A binder for this site on a NUDIX hydrolase from Erysipelotrichia faced a problem of mixed chemistry. The surface, built largely from strands and loops, set leucine, proline and aromatic side chains among charged and polar ones, so covering the greasy parts risked stripping water from their neighbours. All structures and binding effects described here were computed from a model of the interface, and none was measured.

Target sequence: MDKKEKTIRSREIYRGKVVNLYQDEVLCPNGQISLREIVSHRGGVAILLEINNRFVIEKQYRYAFDEEVYEIPAGKLEEGEEPLESAKRELLEETGYRPLEMIHLGNIYPTCGYSTEIIYIYYCPLAKKEERQLDSDEVIDLCLLSLEEIEKMIEENLIKDSKTIAAISLYKLRFLKNEQSFSFL

Starting design, a 67-residue minibinder: MEDVEWTEDEKIVQRAINSLIRYQEGEEVPKEEMRKMLEEAKELIKKEKFNRYVLERLKEELEEYLK

The two are predicted to dock like this:
Amino acid sequence: MDKKEKTIRSREIYRGKVVNLYQDEVLCPNGQISLREIVSHRGGVAILLEINNRFVIEKQYRYAFDEEVYEIPAGKLEEGEEPLESAKRELLEETGYRPLEMIHLGNIYPTCGYSTEIIYIYYCPLAKKEERQLDSDEVIDLCLLSLEEIEKMIEENLIKDSKTIAAISLYKLRFLKNEQSFSFL
Amino acid sequence: MEDVEWTEDEKIVQRAINSLIRYQEGEEVPKEEMRKMLEEAKELIKKEKFNRYVLERLKEELEEYLK
Repeated sequence: MDKKEKTIRSREIYRGKVVNLYQDEVLCPNGQISLREIVSHRGGVAILLEINNRFVIEKQYRYAFDEEVYEIPAGKLEEGEEPLESAKRELLEETGYRPLEMIHLGNIYPTCGYSTEIIYIYYCPLAKKEERQLDSDEVIDLCLLSLEEIEKMIEENLIKDSKTIAAISLYKLRFLKNEQSFSFL
Repeated sequence: MEDVEWTEDEKIVQRAINSLIRYQEGEEVPKEEMRKMLEEAKELIKKEKFNRYVLERLKEELEEYLK
């Protein structure tokens, strides 16, 4: 018998610009009725951009935490937009780089206990700085950091953003796994 | 991030990427310039100073252009 829960009743509590909140009654496999609070979210993309052995990290204010957070470039999917096209658009808008190649590293469920959000994580190994539009109007606090610098910041808990940590982890597993396989720590 | 001082090797990588994108945008890039950039990419792979995956992808894109 699978572990699926059957929706008995779904109540929309709030419909917002970013999230919708539902209160669902479900029938559990053991016969009990439980309440599930679900945050519906369209999802987003995140891009690990590499320029000459360094990665682009931005420092972005996050109202929910009232602090600046170190993050890879990211943004929300627009209605009907394919994740790859969203990733290219967001990368150009936030960094001024136009990708020659994008690689889908994987997806994450950043808050799977109650949110439907999926973040599609991409790696961009080859990109060109757009020369015409962003030099004069771009006011983004961007850093170029080596993998070692990012790893140190994660170790020191200076980087707390889950999609950023996941992107680094997925990148390392895909491209650096032989180094990890030889470790006997 | 603007005004980054690139090394000569980093400039080679950026120039090659820029040329491939210019080609995608419809510019004619002489094949002899692309061949030079391919040889430069091969030399950079030997130096082992760059992410090898990035250089191998660049080399493959240049090879595809020259077919």

Every swap was made in the binder, and each step began from the working design, the best found up to then.

## Step 1: positions 2, 24, 49 and 57

Together, E2L, Q24N, K49R and R57K were predicted to weaken binding. The binder's Glu2 and Arg57 had formed salt bridges with the target's Lys129 and Glu101, its Lys49 had made a backbone hydrogen bond to target Asn53, and its Gln24 had grazed target Leu100. Leucine cannot form a salt bridge, but the variant had no reliable placement, and no single swap could be blamed.

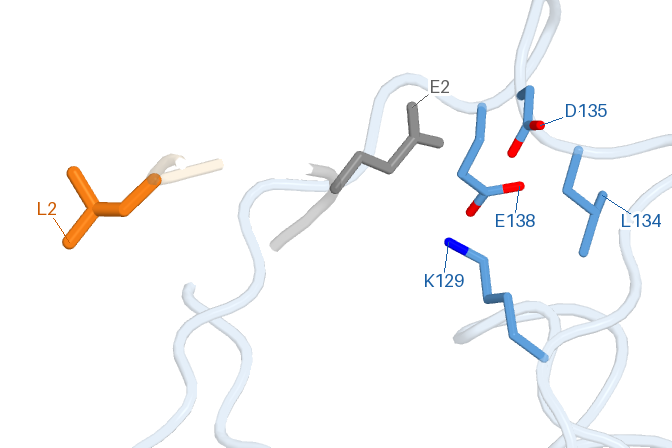
E2L laid onto the earlier pose near target Lys129 and Glu138, with the old side chain gray, the new one orange and target residues blue. Only one of the repeated predictions is pictured each time, with dashes for its possible hydrogen bonds; the text counts only contacts that most of the models share.

## Step 2: positions 6, 10, 49 and 50

The expectation for W6L, E10Q, K49S and F50Y was weaker binding. Binder residues Trp6, Glu10 and Phe50 had all rested against target Asn52, with Glu10 also pairing with target Arg54. The swaps reshaped this cluster, removed that pairing's negative charge and shortened neighbouring residue 49. No dependable pose emerged.

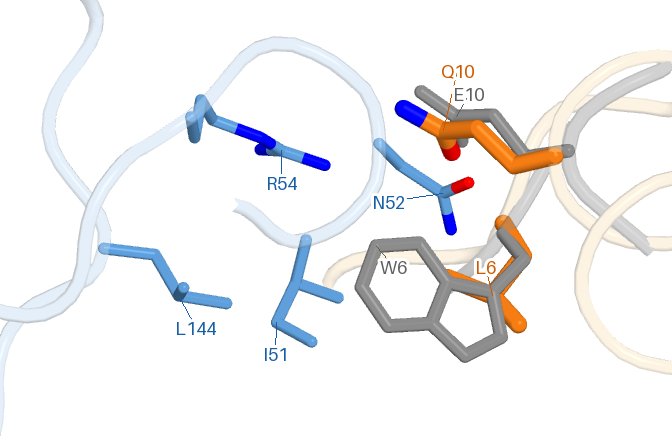
W6L and E10Q laid onto the earlier pose beside target Ile51, Asn52 and Arg54.

## Step 3: position 6

With W6L alone, predicted binding deteriorated relative to the working design. Trp6, in the binder's first helix, had lain against the target's Ile51 and Asn52, whereas the leucine variant could not be placed with confidence. Since leucine is also hydrophobic, the size or flat face of the indole probably mattered.

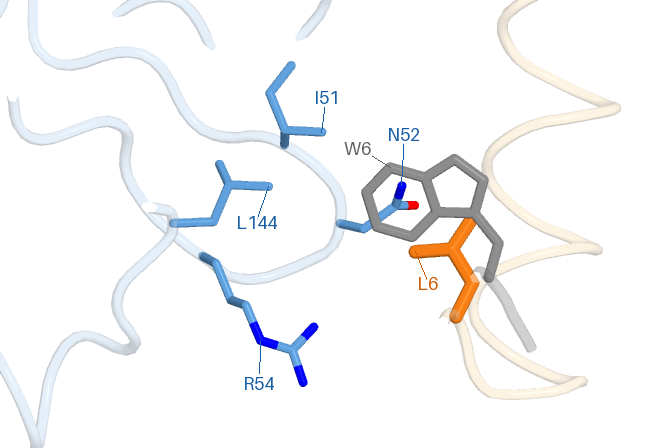
W6L beside target Ile51, Asn52, Arg54 and Leu144.

## Step 4: position 61

Against the working design, the E61Y variant was predicted to be much the stronger binder. Glu61, in the binder's third helix, had made no lasting contact. Tyr61 lay against the target's Leu100 and Leu126 and hydrogen-bonded to its Glu101, while binder Ile21 gained contact with target Arg98.

Tyrosine plausibly suited this mixed patch because its ring could cover the leucines while its hydroxyl met a carboxylate. The swap also removed a negative charge near target Glu101. It was carried forward.

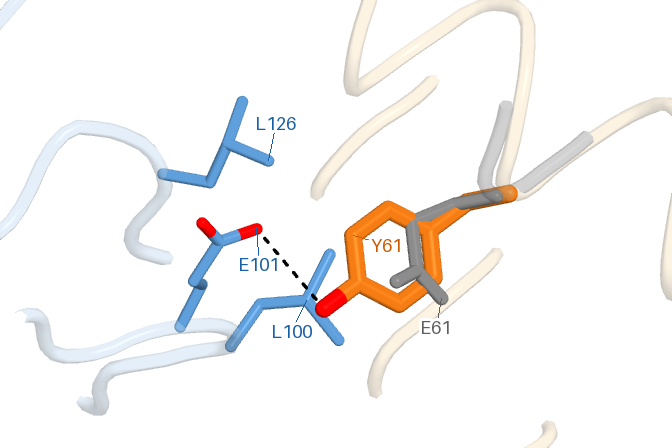
E61Y beside target Leu100, Glu101 and Leu126.

## Step 5: positions 10, 21, 53 and 54

The computed affinity of the variant carrying E10M, I21L, Y53F and V54P came out ahead. In the binder's third helix, Phe53 gave up tyrosine's hydrogen bond to target Glu101 but stayed against target Ile103, Tyr123, Pro125 and Phe175, a largely nonpolar patch suited to a plain ring. Pro54 met target Pro125 as valine had, and proline is often comfortable near the start of a helix.

In the first helix, Met10 kept the contact with target Asn52, and Leu21 kept the target's Arg98, Leu100 and Lys128 but lost Ala127. Binder Gln14 gained hydrogen bonds to the target backbone at Ala127 and Lys129, Trp6 traded target Ile51 for Lys129, and Met1 lost its contacts. All four swaps were kept, their separate contributions unknown.

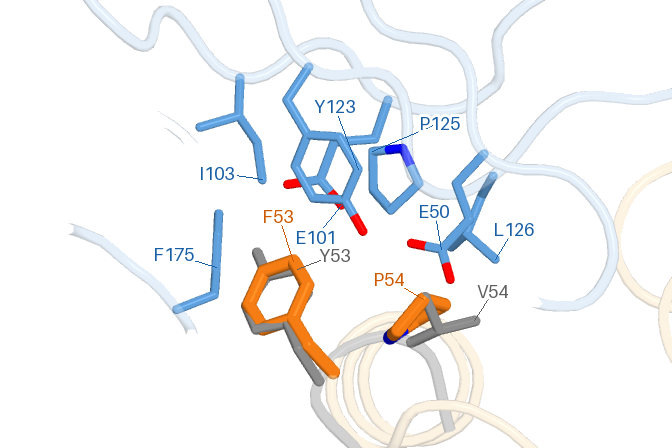
Y53F and V54P among target Glu101, Ile103, Tyr123, Pro125 and Phe175.

## Step 6: position 3

Once D3G was built into the binder, the target was predicted to find it a far looser partner. Asp3, in the binder's opening loop, had held no steady contact, yet the variant lacked a credible pose. The contacts did not explain this, although glycine's flexibility may have unsettled the start of the first helix.

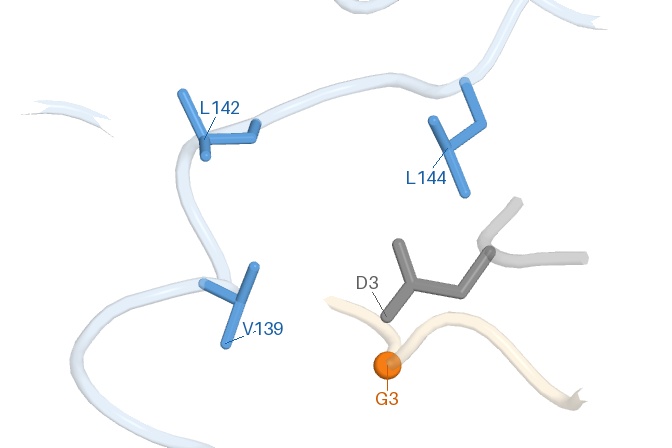
D3G laid onto the earlier pose near target Val139, Leu142 and Leu144.

## Step 7: positions 14, 18, 54 and 57

The set Q14N, N18D, P54K and R57L greatly weakened modelled binding. Binder Gln14 had bonded to the target backbone and, like Asn18, had leaned on target Lys128. Binder Pro54 had covered target Pro125, and Arg57 had paired with target Glu101. Putting a charge by that proline and forfeiting the salt bridge were both plausible costs, but the pose was too uncertain to tell.

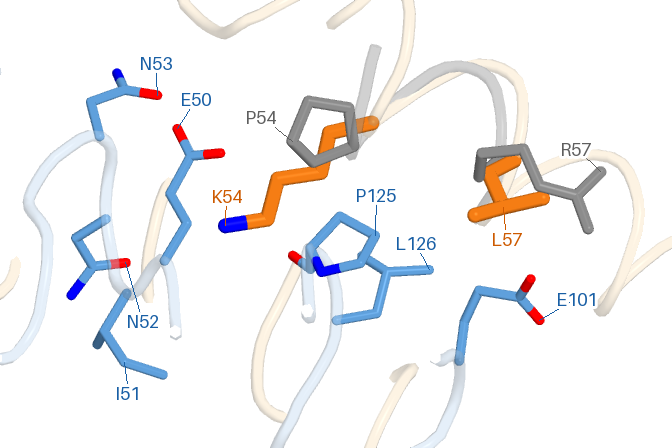
P54K and R57L near target Glu101, Pro125 and Leu126.

## Step 8: positions 4, 5, 21 and 51

For V4M, E5S, L21Y and N51R, the forecast was much weaker binding, with no trustworthy pose. Binder Val4 had touched target Leu144, while Glu5 had had no regular partner. Leu21 had sat among the target's Arg98, Leu100 and Lys128, and the binder's loop residue Asn51 had hydrogen-bonded to target Glu50 and, through the backbone, to Asn53. Bulkier side chains may have crowded either of these last two sites.

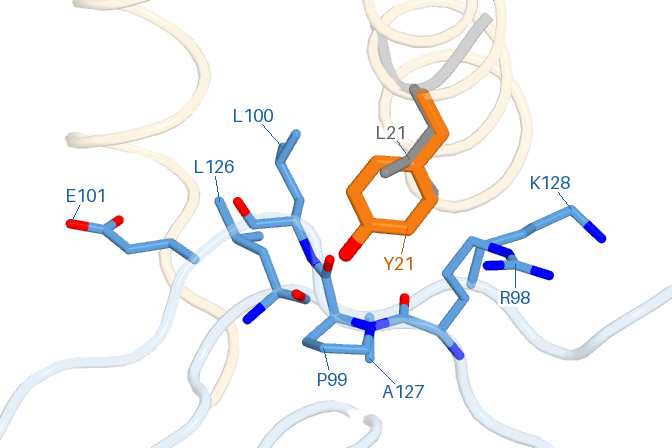
L21Y laid onto the earlier pose near target Arg98, Leu100 and Lys128.

## Step 9: positions 1, 24, 25 and 51

With M1Q, Q24H, E25Y and N51I, predicted binding deteriorated sharply. The binder's Met1, Gln24 and Glu25 had made only glancing contact or none. Suspicion therefore fell on position 51, where isoleucine could not offer a side-chain hydrogen bond to target Glu50, though no firm pose was available to confirm it.

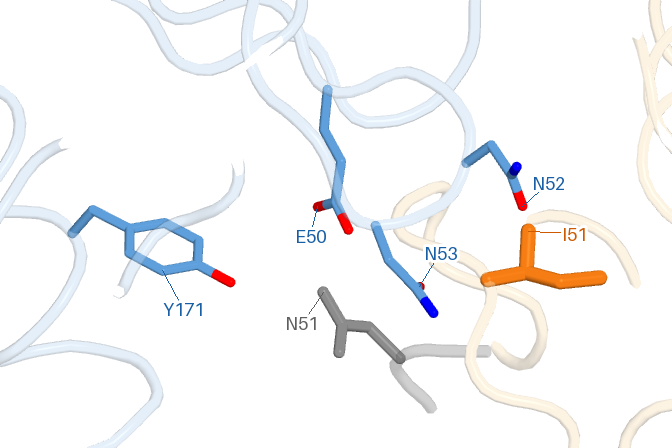
N51I laid onto the earlier pose beside target Glu50, Asn53 and Tyr171.

## Step 10: positions 2, 5, 57 and 61

The variant with E2D, E5N, R57Y and Y61L was predicted to be much the weaker binder. Its Asp2 found no steady partner, and Asn5 only brushed target Asn52. Tyr57 hydrogen-bonded to target Glu101 and touched Pro125, but the salt bridge was gone. Leu61 reached only target Glu101, leaving both leucines that the ring had covered. The pose shifted, and binder Phe50 left target Asn52. A tyrosine at 57 apparently could not make up for these losses.

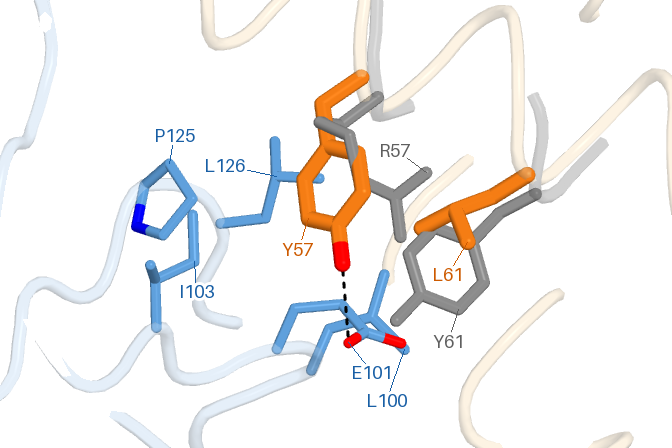
R57Y and Y61L beside target Leu100, Glu101, Pro125 and Leu126.

## Step 11: positions 2, 4, 5 and 51

Computed affinity after E2M, V4H, E5T and N51V came out far behind, and the binder's placement was uncertain. Of the three residues replaced near the N-terminus, only Val4 had held a target contact, with Leu144. Valine at 51 could not reproduce asparagine's hydrogen bond to target Glu50. Arginine, isoleucine and valine had now all fared badly there, suggesting a need for a compact polar side chain, although each had come with other swaps.

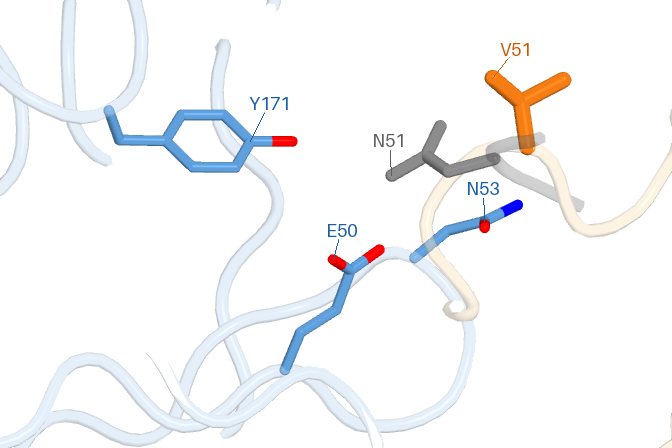
N51V laid onto the earlier pose beside target Glu50, Asn53 and Tyr171.

## Step 12: position 17

With I17V in the binder, the target was expected to find it an essentially unchanged partner. Val17, in the first helix, met the same target residues as isoleucine: Leu100, Leu126, Ala127 and Lys128. Peripheral contacts came and went elsewhere, and the extra carbon seemed dispensable. The working design kept Ile17.

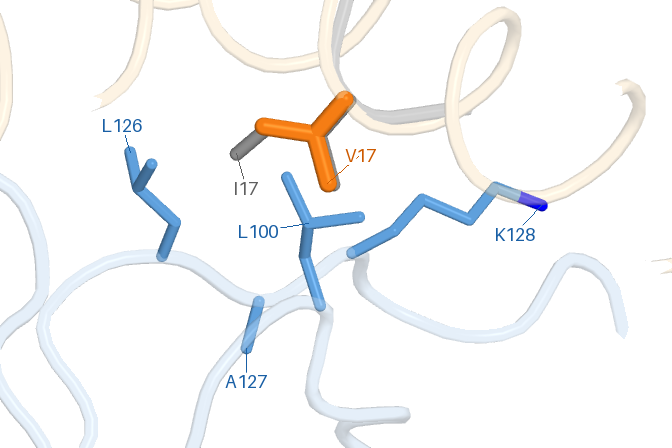
I17V against target Leu100, Leu126, Ala127 and Lys128.

## Step 13: position 49

K49E was predicted to weaken binding greatly. Glu49, in the binder's loop, retained the backbone hydrogen bond to target Asn53, but the pose moved and binder Phe50 lost target Asn52. The charge reversal may have disturbed the loop or acted at longer range, since the residue's own contacts gave no explanation.

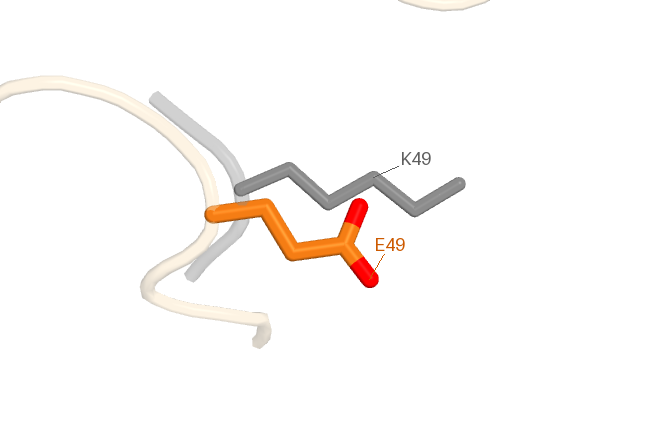
K49E, with no target residue close enough to be drawn.

## Step 14: positions 1, 18, 20 and 24

The prediction for M1I, N18S, L20V and Q24R was weaker binding. Binder Ile1 gained contact with target Leu142, Arg24 bonded to the backbone of target Leu100, and Tyr61 regained a hydrogen bond to target Glu101. Ser18 and Val20 kept their target partners, Lys128 and Leu100. These contacts did not account for the decline, though valine may have covered Leu100 less well or suited the helix poorly.

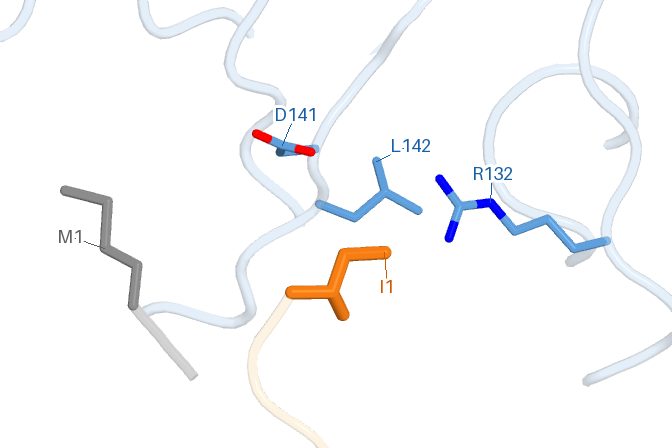
M1I near target Arg132, Asp141 and Leu142, with the old binder laid onto the new pose.

## Step 15: positions 14, 17, 18 and 25

With Q14E, I17V, N18S and E25D, predicted binding improved. Binder Asp25 formed a salt bridge with target Arg98, which the longer glutamate had only skimmed. Val17 and Ser18 preserved their contacts, while Glu14 gave up the bonds to the target backbone and merely grazed target Asn52. Binder Trp6 lost target Lys129, and Tyr61 lost Leu126.

Since I17V alone had been neutral, the salt bridge was a plausible source of the gain, as was added negative charge near the target's basic residues. Neither was isolated, and all four swaps were retained.

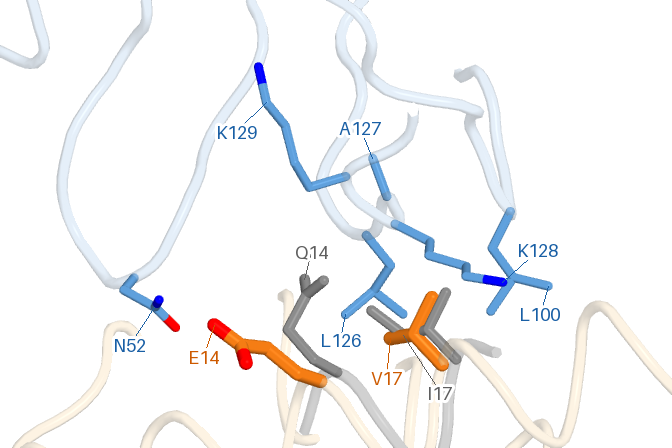
I17V and Q14E near target Asn52, Leu100, Leu126, Ala127, Lys128 and Lys129.

## The resulting design

Step 15 gave the best design overall, with a confidently modelled interface and far stronger predicted binding than the start. It carried E10M, Q14E, I17V, N18S, I21L, E25D, Y53F, V54P and E61Y.

Final sequence: MEDVEWTEDMKIVERAVSSLLRYQDGEEVPKEEMRKMLEEAKELIKKEKFNRFPLERLKEYLEEYLK

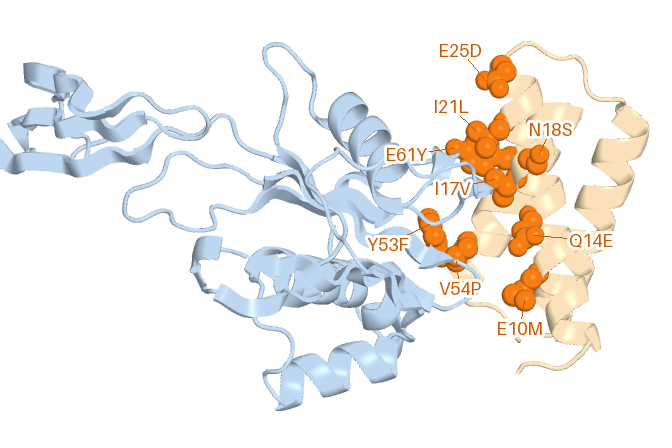
The whole final complex, with the target pale blue, the binder pale orange and the side chains that differ from the start as orange spheres.

## What the target asked of a binder

The predictions favored nonpolar cover for the target's Leu100 and Leu126, supplied by binder Val17, Leu20, Leu21, Leu58 and Tyr61. That tyrosine was the one swap that brought a large gain by itself, while position 17 accepted isoleucine or valine. Binder Phe53 and Pro54 covered the patch around target Pro125, where the ring could do without a hydroxyl.

On the polar side, the favored design set Arg57 against target Glu101, Asp25 against target Arg98 and Asn51 against target Glu50, though none was tested alone. Binder Trp6, Met10 and Phe50 lay against target Asn52.

The predictions argued against leucine at binder position 6, glycine at 3 and glutamate at 49, and less directly against replacing Asn51, Arg57 or Tyr61. Added contacts did not guarantee a gain, and a residue with no steady contact was not necessarily free to change.